Student: The target is a histidine kinase from Alphaproteobacteria, or possibly one domain of it. Its sequence is: MLNRTLIAIVDDDQLYRESMRKLVVLMGYTVEAFPSAADFLASRFLPETACLIADVHMPGMTGVELHRHLVDAGYAIPTILVTAYPDEVVRDRALKDGIACYLSKPVDDDHLERCLRSALQPGTPIEDNS

The starting design is an 84-residue helical minibinder: GIAEELARGARILAALAELVAEGPRLGLTRREYRRAYRLILEANTVLRVGEGADEEELERRRRRLRRIVREYEELADEVERRNR

The two are predicted to dock like this:
């Protein structure tokens, strides 16, 4: 049975973005991919997004800034940050600010899947699954 | 050198792209597609060489490429044996 949960991917690298989309689709999710934070924010898919996977370093609005913008705008979208240039200070600050995961490129697919599952079911199950 | 590294990386990306494109004909399973796309993501990361990368960075990238090649060869061998 296909998972209809929508994952948004924001990454300015076209090859990486499309390969990530296909990987996440193979994990059983519905995916929309965007080349920039601005494109995602202007998208009709924004209110339907259950989890965001965003590159940290992008031209214009960064993944960290995108997460902050969403929180400030009142969206409770779990966010997974991905980066080729991991930085412990950035990671610790982002986690304190409530991101779901901070992942280094190259991303391990089992680790990404665990992050997605955790982000979509945060903590103790307190919601009715029915 | 760097040119040889880039050529090796490009060949492995092309081989992986061909494998996934032939996936329906070769009967790739969901797990095999996931392995292939993971390797594509890893190869893309390794091939994003900044100008001025030092020798330690280049050597780390060489080791990652060797591992990617080995994993591709294992995947391709599994698929080939199944299709004999």
């Amino acid at each position: 049975m296909l998972n209809r949960t929508l994952i948004a991917i924001v990454d300015d690298d076209q090859l990486y973005r499309e390969s990530m989309r296909k990987l996440v689709v193979l994990m059983g999710y519905t995916v929309e991919a965007f080349p920039s934070a601005a494109d995602f924010l202007a998208s009709r898919f924004l209110p339907e997004t259950a989890c965001l996977i965003a590159d940290v370093h992008m031209p214009g609005m960064t993944g960290v800034e995108l997460h902050r913008h969403l929180v400030d705008a009142g969206y409770a979208i779990p966010t997974i940050l991905v980066t080729a240039y991991p930085d412990e200070v950035v990671r610790d600050r982002a986690l304190k600010d409530g991101i779901a995961c901070y992942l280094s490129k190259p991303v391990d697919d089992d680790h990404l899947e665990r992050c997605l599952r955790s982000a979509l079911q945060p903590g103790t199950p307190i919601e009715d699954n029915s | 050198g760097i040119a040889e590294e880039l050529a090796r990386g490009a060949r492995i990306l092309a081989a992986l792209a061909e494998l996934v494109a032939e996936g329906p004909r070769l009967g790739l399973t969901r797990r095999e597609y996931r392995r292939a796309y993971r390797l594509i993501l890893e190869a893309n990361t390794v091939l994003r060489v900044g100008e001025g990368a030092d020798e330690e960075e280049l050597e780390r990238r060489r080791r990652r490429l060797r591992r990617i090649v080995r994993e591709y060869e294992e995947l391709a061998d599994e698929v080939e044996r199944r299709n004999r």

What is the site like?

Tutor: The target's helices supply nonpolar Leu15, Met20, Leu23, Leu26 and Met27, along with Tyr16, Ser19, Lys22 and Asp109. Its loops add Asp13, Ala84, Lys105, Pro106 and Val107. Nothing here is measured; all structures and effects on binding are computed.

Student: Could swapping the binder's Leu41 to Glu weaken the interaction with the target?

Tutor: Yes, it likely weakens it. The swap puts a negative charge in place of a nonpolar side chain on helix 2. Neither version has a reliable placement on the target, so contacts cannot explain the loss. The start remains the running best.

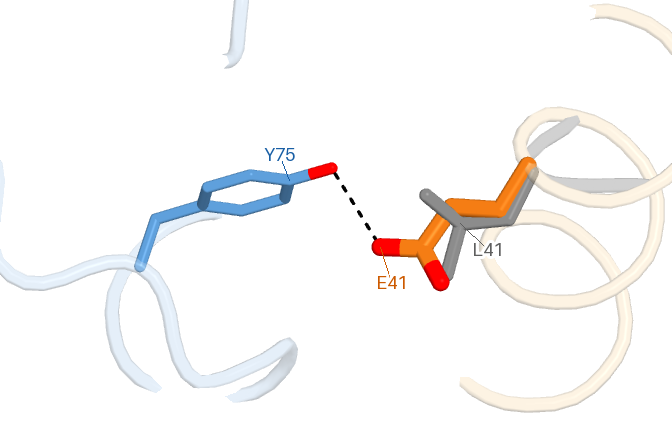
Leu41 to Glu near target Tyr75, with the old binder laid onto the new pose; close-ups show the old side chain gray, the new one orange and target residues blue. In every panel, a dashed line is a polar contact in that particular model; some don't hold up in repeat predictions, and the text doesn't count them.

Student: Assess whether Arg34 to Trp, together with Ile40 to Leu, damages binding.

Tutor: It does; predicted binding suffers. On helix 2, a positive side chain becomes a bulky aromatic one, and a nonpolar one changes its branching. The pose is still uncertain, and neither swap can be blamed alone. Both are dropped.

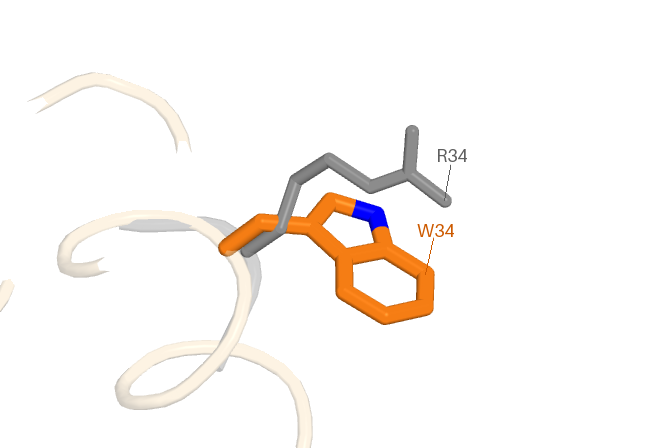
Arg34 to Trp, with the old binder laid onto the new pose and no target residue near enough to draw.

Student: Does Arg34 to Ile make this binder stickier to the target?

Tutor: Yes, it is predicted to be stickier. The binder now takes a well-defined position, with Ile34 against the target's Leu23, Leu26 and Asp109. A compact hydrophobic side chain probably suits those leucines better than a long, charged arginine. This design becomes the running best.

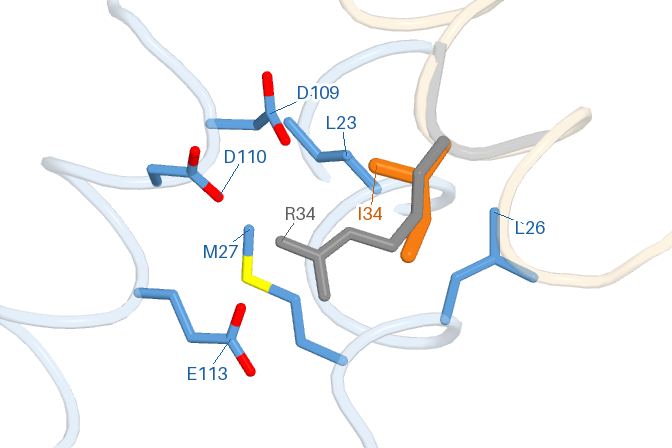
Arg34 to Ile, with target residues including Leu23, Leu26, Met27 and Asp109.

Student: Following Ala17 to Ile and Arg64 to Tyr, how does the binder compare with the running best?

Tutor: It is expected to bind far better. On helix 1, Ala17 has no lasting contact, whereas Ile17 reaches the target's Leu15. On helix 3, both Arg64 and Tyr64 lie against the target's Pro106, though aromatic rings often pair well with proline. Either swap could account for the gain, and both are carried forward.

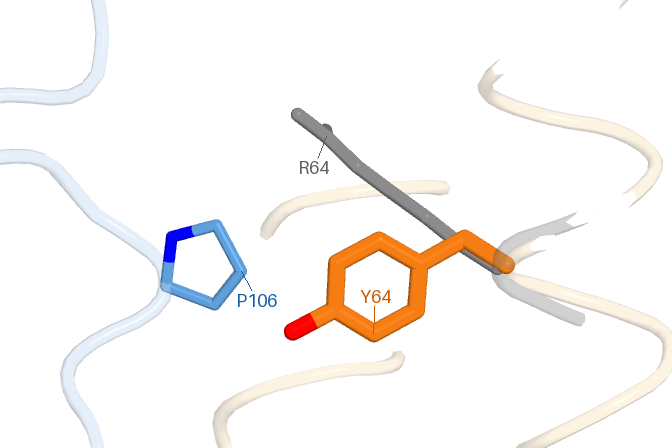
Arg64 to Tyr beside target Pro106.

Student: Predict the direction in which Thr45 to Glu shifts affinity.

Tutor: Downward; affinity likely drops. Thr45, on helix 2, rests against the target's Lys105 and Pro106, and so does Glu45. No salt bridge to the lysine appears, so the carboxylate may give up water without enough in return. Thr45 stays.

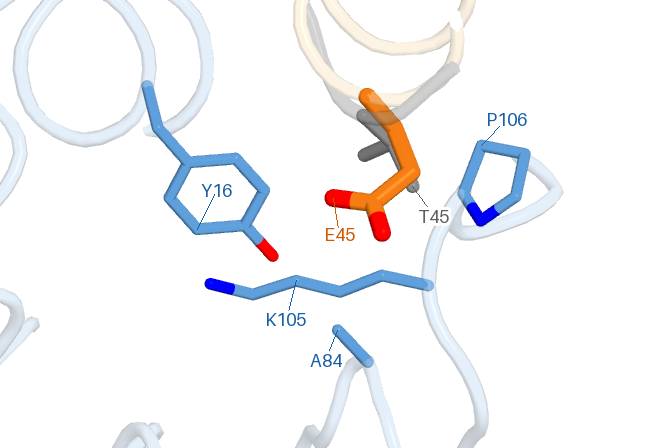
Thr45 to Glu among target Tyr16, Ala84, Lys105 and Pro106.

Student: True or false: Leu41 to Tyr strengthens binding.

Tutor: False; modelled binding gets much weaker. In the running best, Leu41 nestles against the target's Tyr16, Ser19 and Met20. With tyrosine there, the binder cannot be placed with confidence. The rigid ring and its hydroxyl may fit poorly in a space that suits leucine, so the swap is dropped.

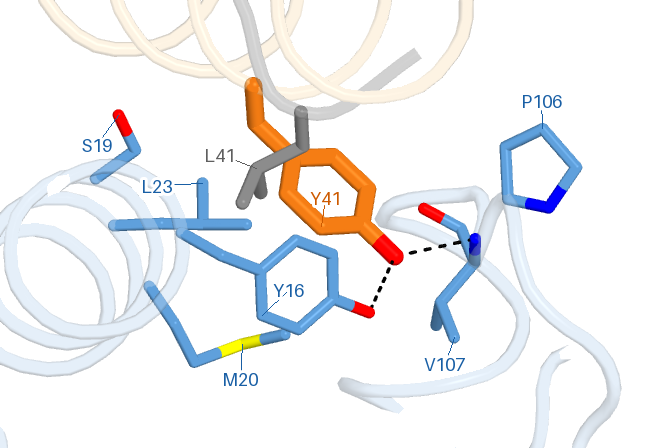
Leu41 to Tyr among target Tyr16, Ser19, Met20, Leu23, Pro106 and Val107.

Student: Could Leu41 to Phe, with Tyr64 to Gly, weaken the interaction?

Tutor: Yes, it likely weakens it greatly, and no dependable pose remains. Phenylalanine may be too bulky for leucine's place by the target's Tyr16, Ser19 and Met20. Glycine removes the ring that meets the target's Pro106 and tends to loosen helices. These effects cannot be separated here, and neither swap is kept.

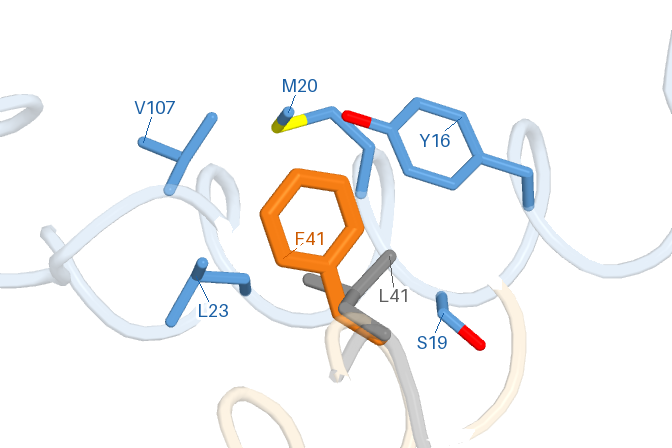
Leu41 to Phe among target Tyr16, Ser19, Met20, Leu23 and Val107.

Student: Assess whether Leu41 to Val, with Asn44 to Lys, damages binding.

Tutor: It does; computed binding suffers badly. In the running best, Asn44 on helix 2 hydrogen-bonds to the target's Asp13 and touches its Leu15. Lysine could in principle pair with that aspartate, but the new pose is too uncertain to tell. Valine is shorter than leucine and may underfill its space. Either swap could be responsible, and both are dropped.

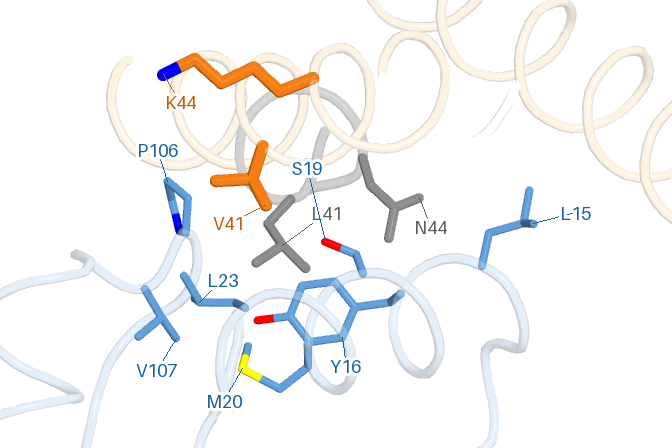
Leu41 to Val and Asn44 to Lys, with target residues including Leu15, Tyr16, Ser19 and Met20.

Student: Does Tyr37 to Asp make the binder stickier?

Tutor: No, it should be far less sticky. Tyr37, on helix 2, lies across the target's Ser19, Lys22 and Leu26. Asp37 makes no consistent contact, and the binder sits differently. A short, charged side chain probably cannot replace the broad surface that the ring offers to leucine and to lysine's carbon chain. Tyr37 stays.

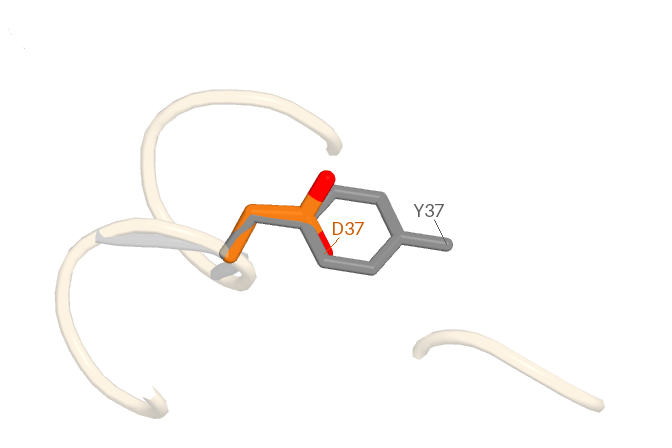
Tyr37 to Asp, with the old binder laid onto the new pose and no target residue close enough to show.

Student: Following Leu41 to Ala and Asn44 to Tyr, how does the binder compare with the running best?

Tutor: It is predicted to bind far worse, and its position becomes unclear. Alanine removes most of the side chain that meets the target's Tyr16, Ser19 and Met20, while tyrosine puts a large ring where a small amide meets its Asp13 and Leu15. A hollow, crowding or both could be at work. The running best is unchanged.

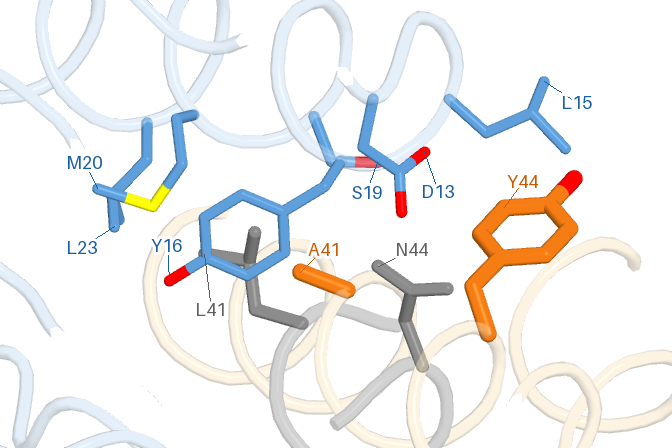
Leu41 to Ala and Asn44 to Tyr among target Asp13, Leu15, Tyr16, Ser19, Met20 and Leu23.

Student: Predict which way Leu41 to Ala alone shifts affinity.

Tutor: Downward; affinity likely drops steeply, again with no trustworthy pose. Trimming this leucine is therefore enough for a large loss. Since tyrosine also fares badly, the patch around the target's Tyr16 and Met20 seems to need a nonpolar partner of a particular size and shape. Leu41 stays.

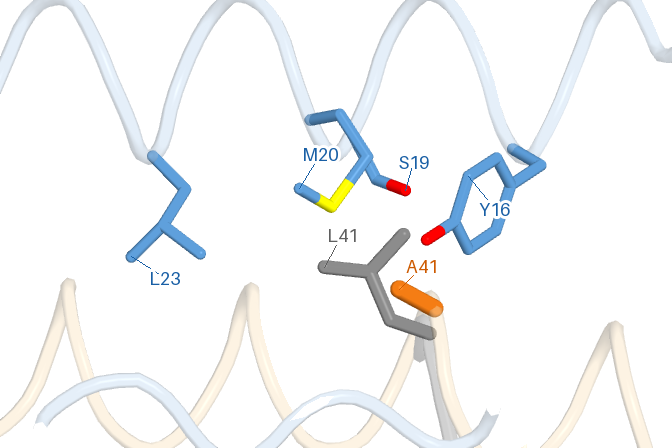
Leu41 to Ala beside target Tyr16, Ser19, Met20 and Leu23.

Student: True or false: Glu42 to Ala strengthens binding.

Tutor: True, predicted binding improves. This helix 2 position touches the target's Pro106 before and after, so the contacts alone do not explain it. Alanine may help by removing a charge from beside the nonpolar proline ring, and it also favors a helix. Ala42 joins the running best.

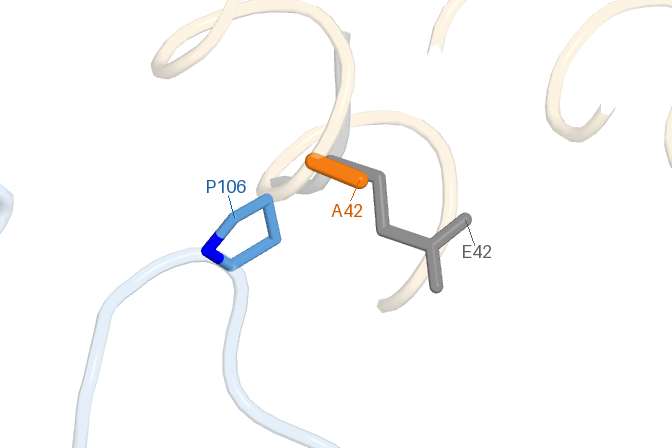
Glu42 to Ala beside target Pro106.

Student: Could Arg48 to His weaken the interaction?

Tutor: Unlikely; it should stay similar. Arg48, on helix 2, forms a salt bridge with the target's Asp13, whereas the shorter, mostly neutral histidine only grazes its Asp13 and Tyr85. The bridge apparently adds little, perhaps because water competes for both charges. With no clear gain, Arg48 stays.

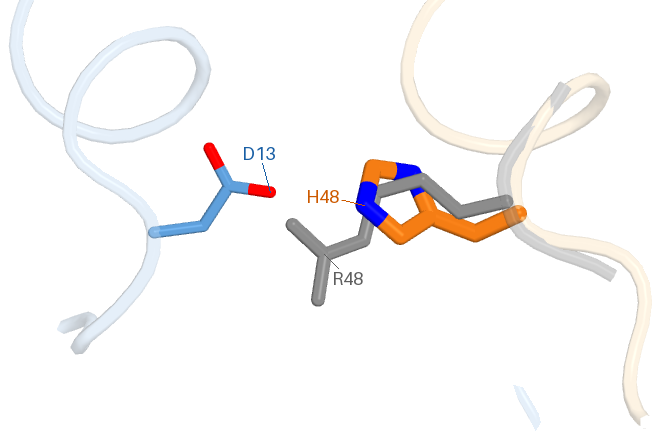
Arg48 to His beside target Asp13.

Student: Assess whether Ile17 to Val damages binding.

Tutor: It doesn't; modelled binding is stable. Valine, one carbon smaller, only brushes the target's Leu15. The binder's Asn44 also loses touch with that leucine, while its Arg48 gains packing against the target's Asp13. Close contact from position 17 seems dispensable here, though the running best keeps isoleucine.

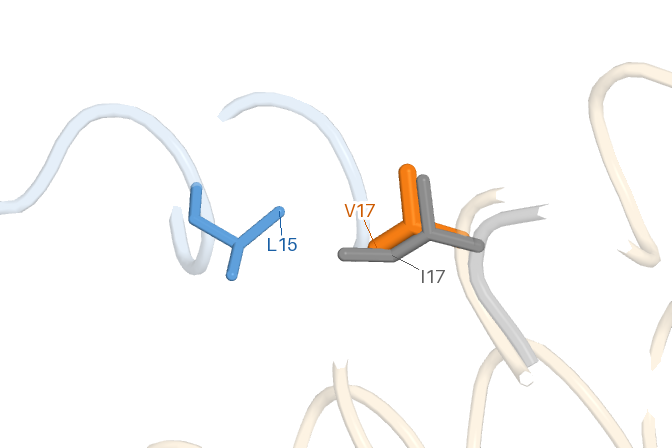
Ile17 to Val beside target Leu15.

Student: Does Leu41 to Ala, paired with Glu80 to Ala, make the binder stickier?

Tutor: No, it is expected to be less sticky. Ala41 still touches the target's Tyr16 but loses Ser19 and Met20. Position 80, on helix 3, has no regular contact in either form. Elsewhere, the binder's Ile40 gains contact with the target's Ser19, and the target's Asp13 gains a hydrogen bond from Asn44 and packing from Arg48. These apparently cannot make up for the missing leucine, the likelier cause given its earlier result alone. Neither swap is kept.

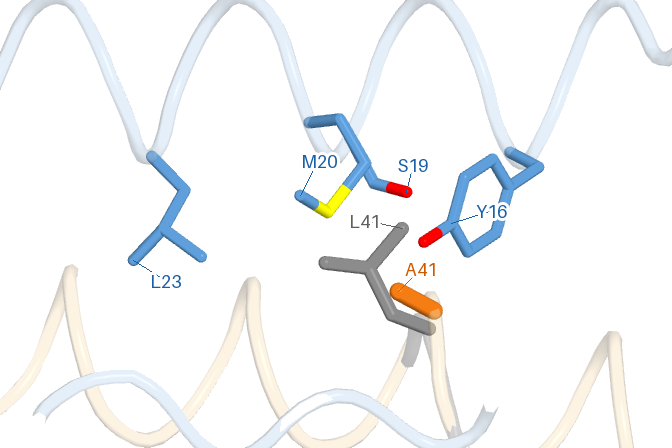
Leu41 to Ala with target Tyr16, Ser19, Met20 and Leu23.

Student: Following Ala42 to Ile, how does the binder compare with the running best?

Tutor: It should bind comparably. Isoleucine meets the target's Pro106 as alanine does. That suggests the earlier gain comes more from losing glutamate than from alanine's small size. Ala42 stays.

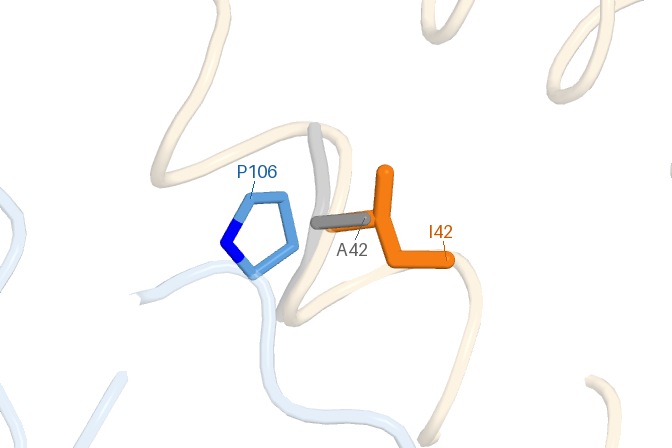
Ala42 to Ile beside target Pro106.

Student: Predict the direction in which Asn44 to Tyr shifts affinity.

Tutor: Downward; affinity likely drops sharply. In this running best, Asn44 simply rests against the target's Leu15. Tyr44 hydrogen-bonds to the target's Asp13 and presses against Asp13, Leu15 and Tyr16, but the binder's Leu13, Ile17 and Ile40 all lose contact with Leu15. The ring seems to gain its own contacts at the expense of a hydrophobic cluster, and the swap is dropped.

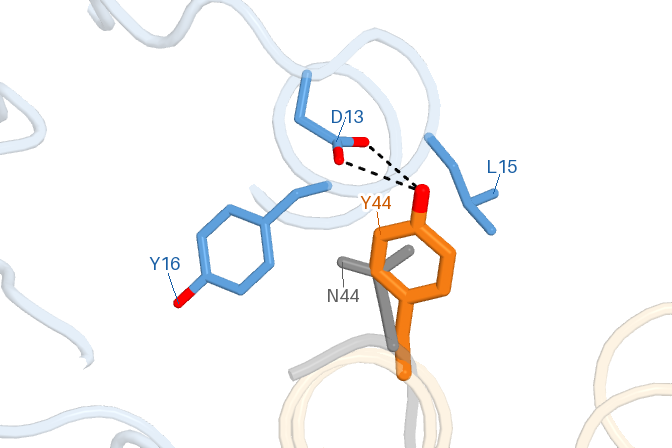
Asn44 to Tyr among target Asp13, Leu15 and Tyr16.

Student: Which design is best overall?

Tutor: The one combining Arg34 to Ile, Ala17 to Ile, Arg64 to Tyr and Glu42 to Ala. It is predicted to bind far better than the start, with a confidently modelled interface. Its sequence is: GIAEELARGARILAALIELVAEGPRLGLTRREYIRAYRLILAANTVLRVGEGADEEELERRRRYLRRIVREYEELADEVERRNR

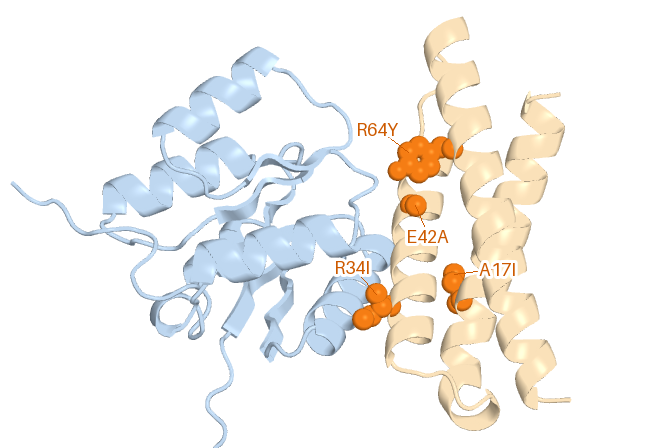
The whole final complex, with the target pale blue, the binder pale orange and the side chains that differ from the start as orange spheres.

Student: What does this target want from a binder?

Tutor: The predictions favor a largely nonpolar face on helix 2. It centers on Leu41 against the target's Tyr16, Ser19 and Met20, the ring of Tyr37 across its Ser19, Lys22 and Leu26, and compact Ile34 by its Leu23 and Leu26.

On one flank, the binder's Leu13, Ile17, Ile40 and modestly sized Asn44 gather around the target's Leu15, with valine tolerated at 17. On the other, the target's Pro106 appears to prefer uncharged neighbors: alanine or isoleucine at 42 and threonine at 45, alongside Tyr64. The binder's Arg38 and Arg48 form salt bridges with the target's Asp109 and Asp13, though the first is untested and the second looks replaceable.

The predictions argue against acidic side chains at 37, 41, 42 and 45, against shrinking or enlarging Leu41, and against a bulky ring at 44, whose new contacts come with the loss of its neighbors' packing.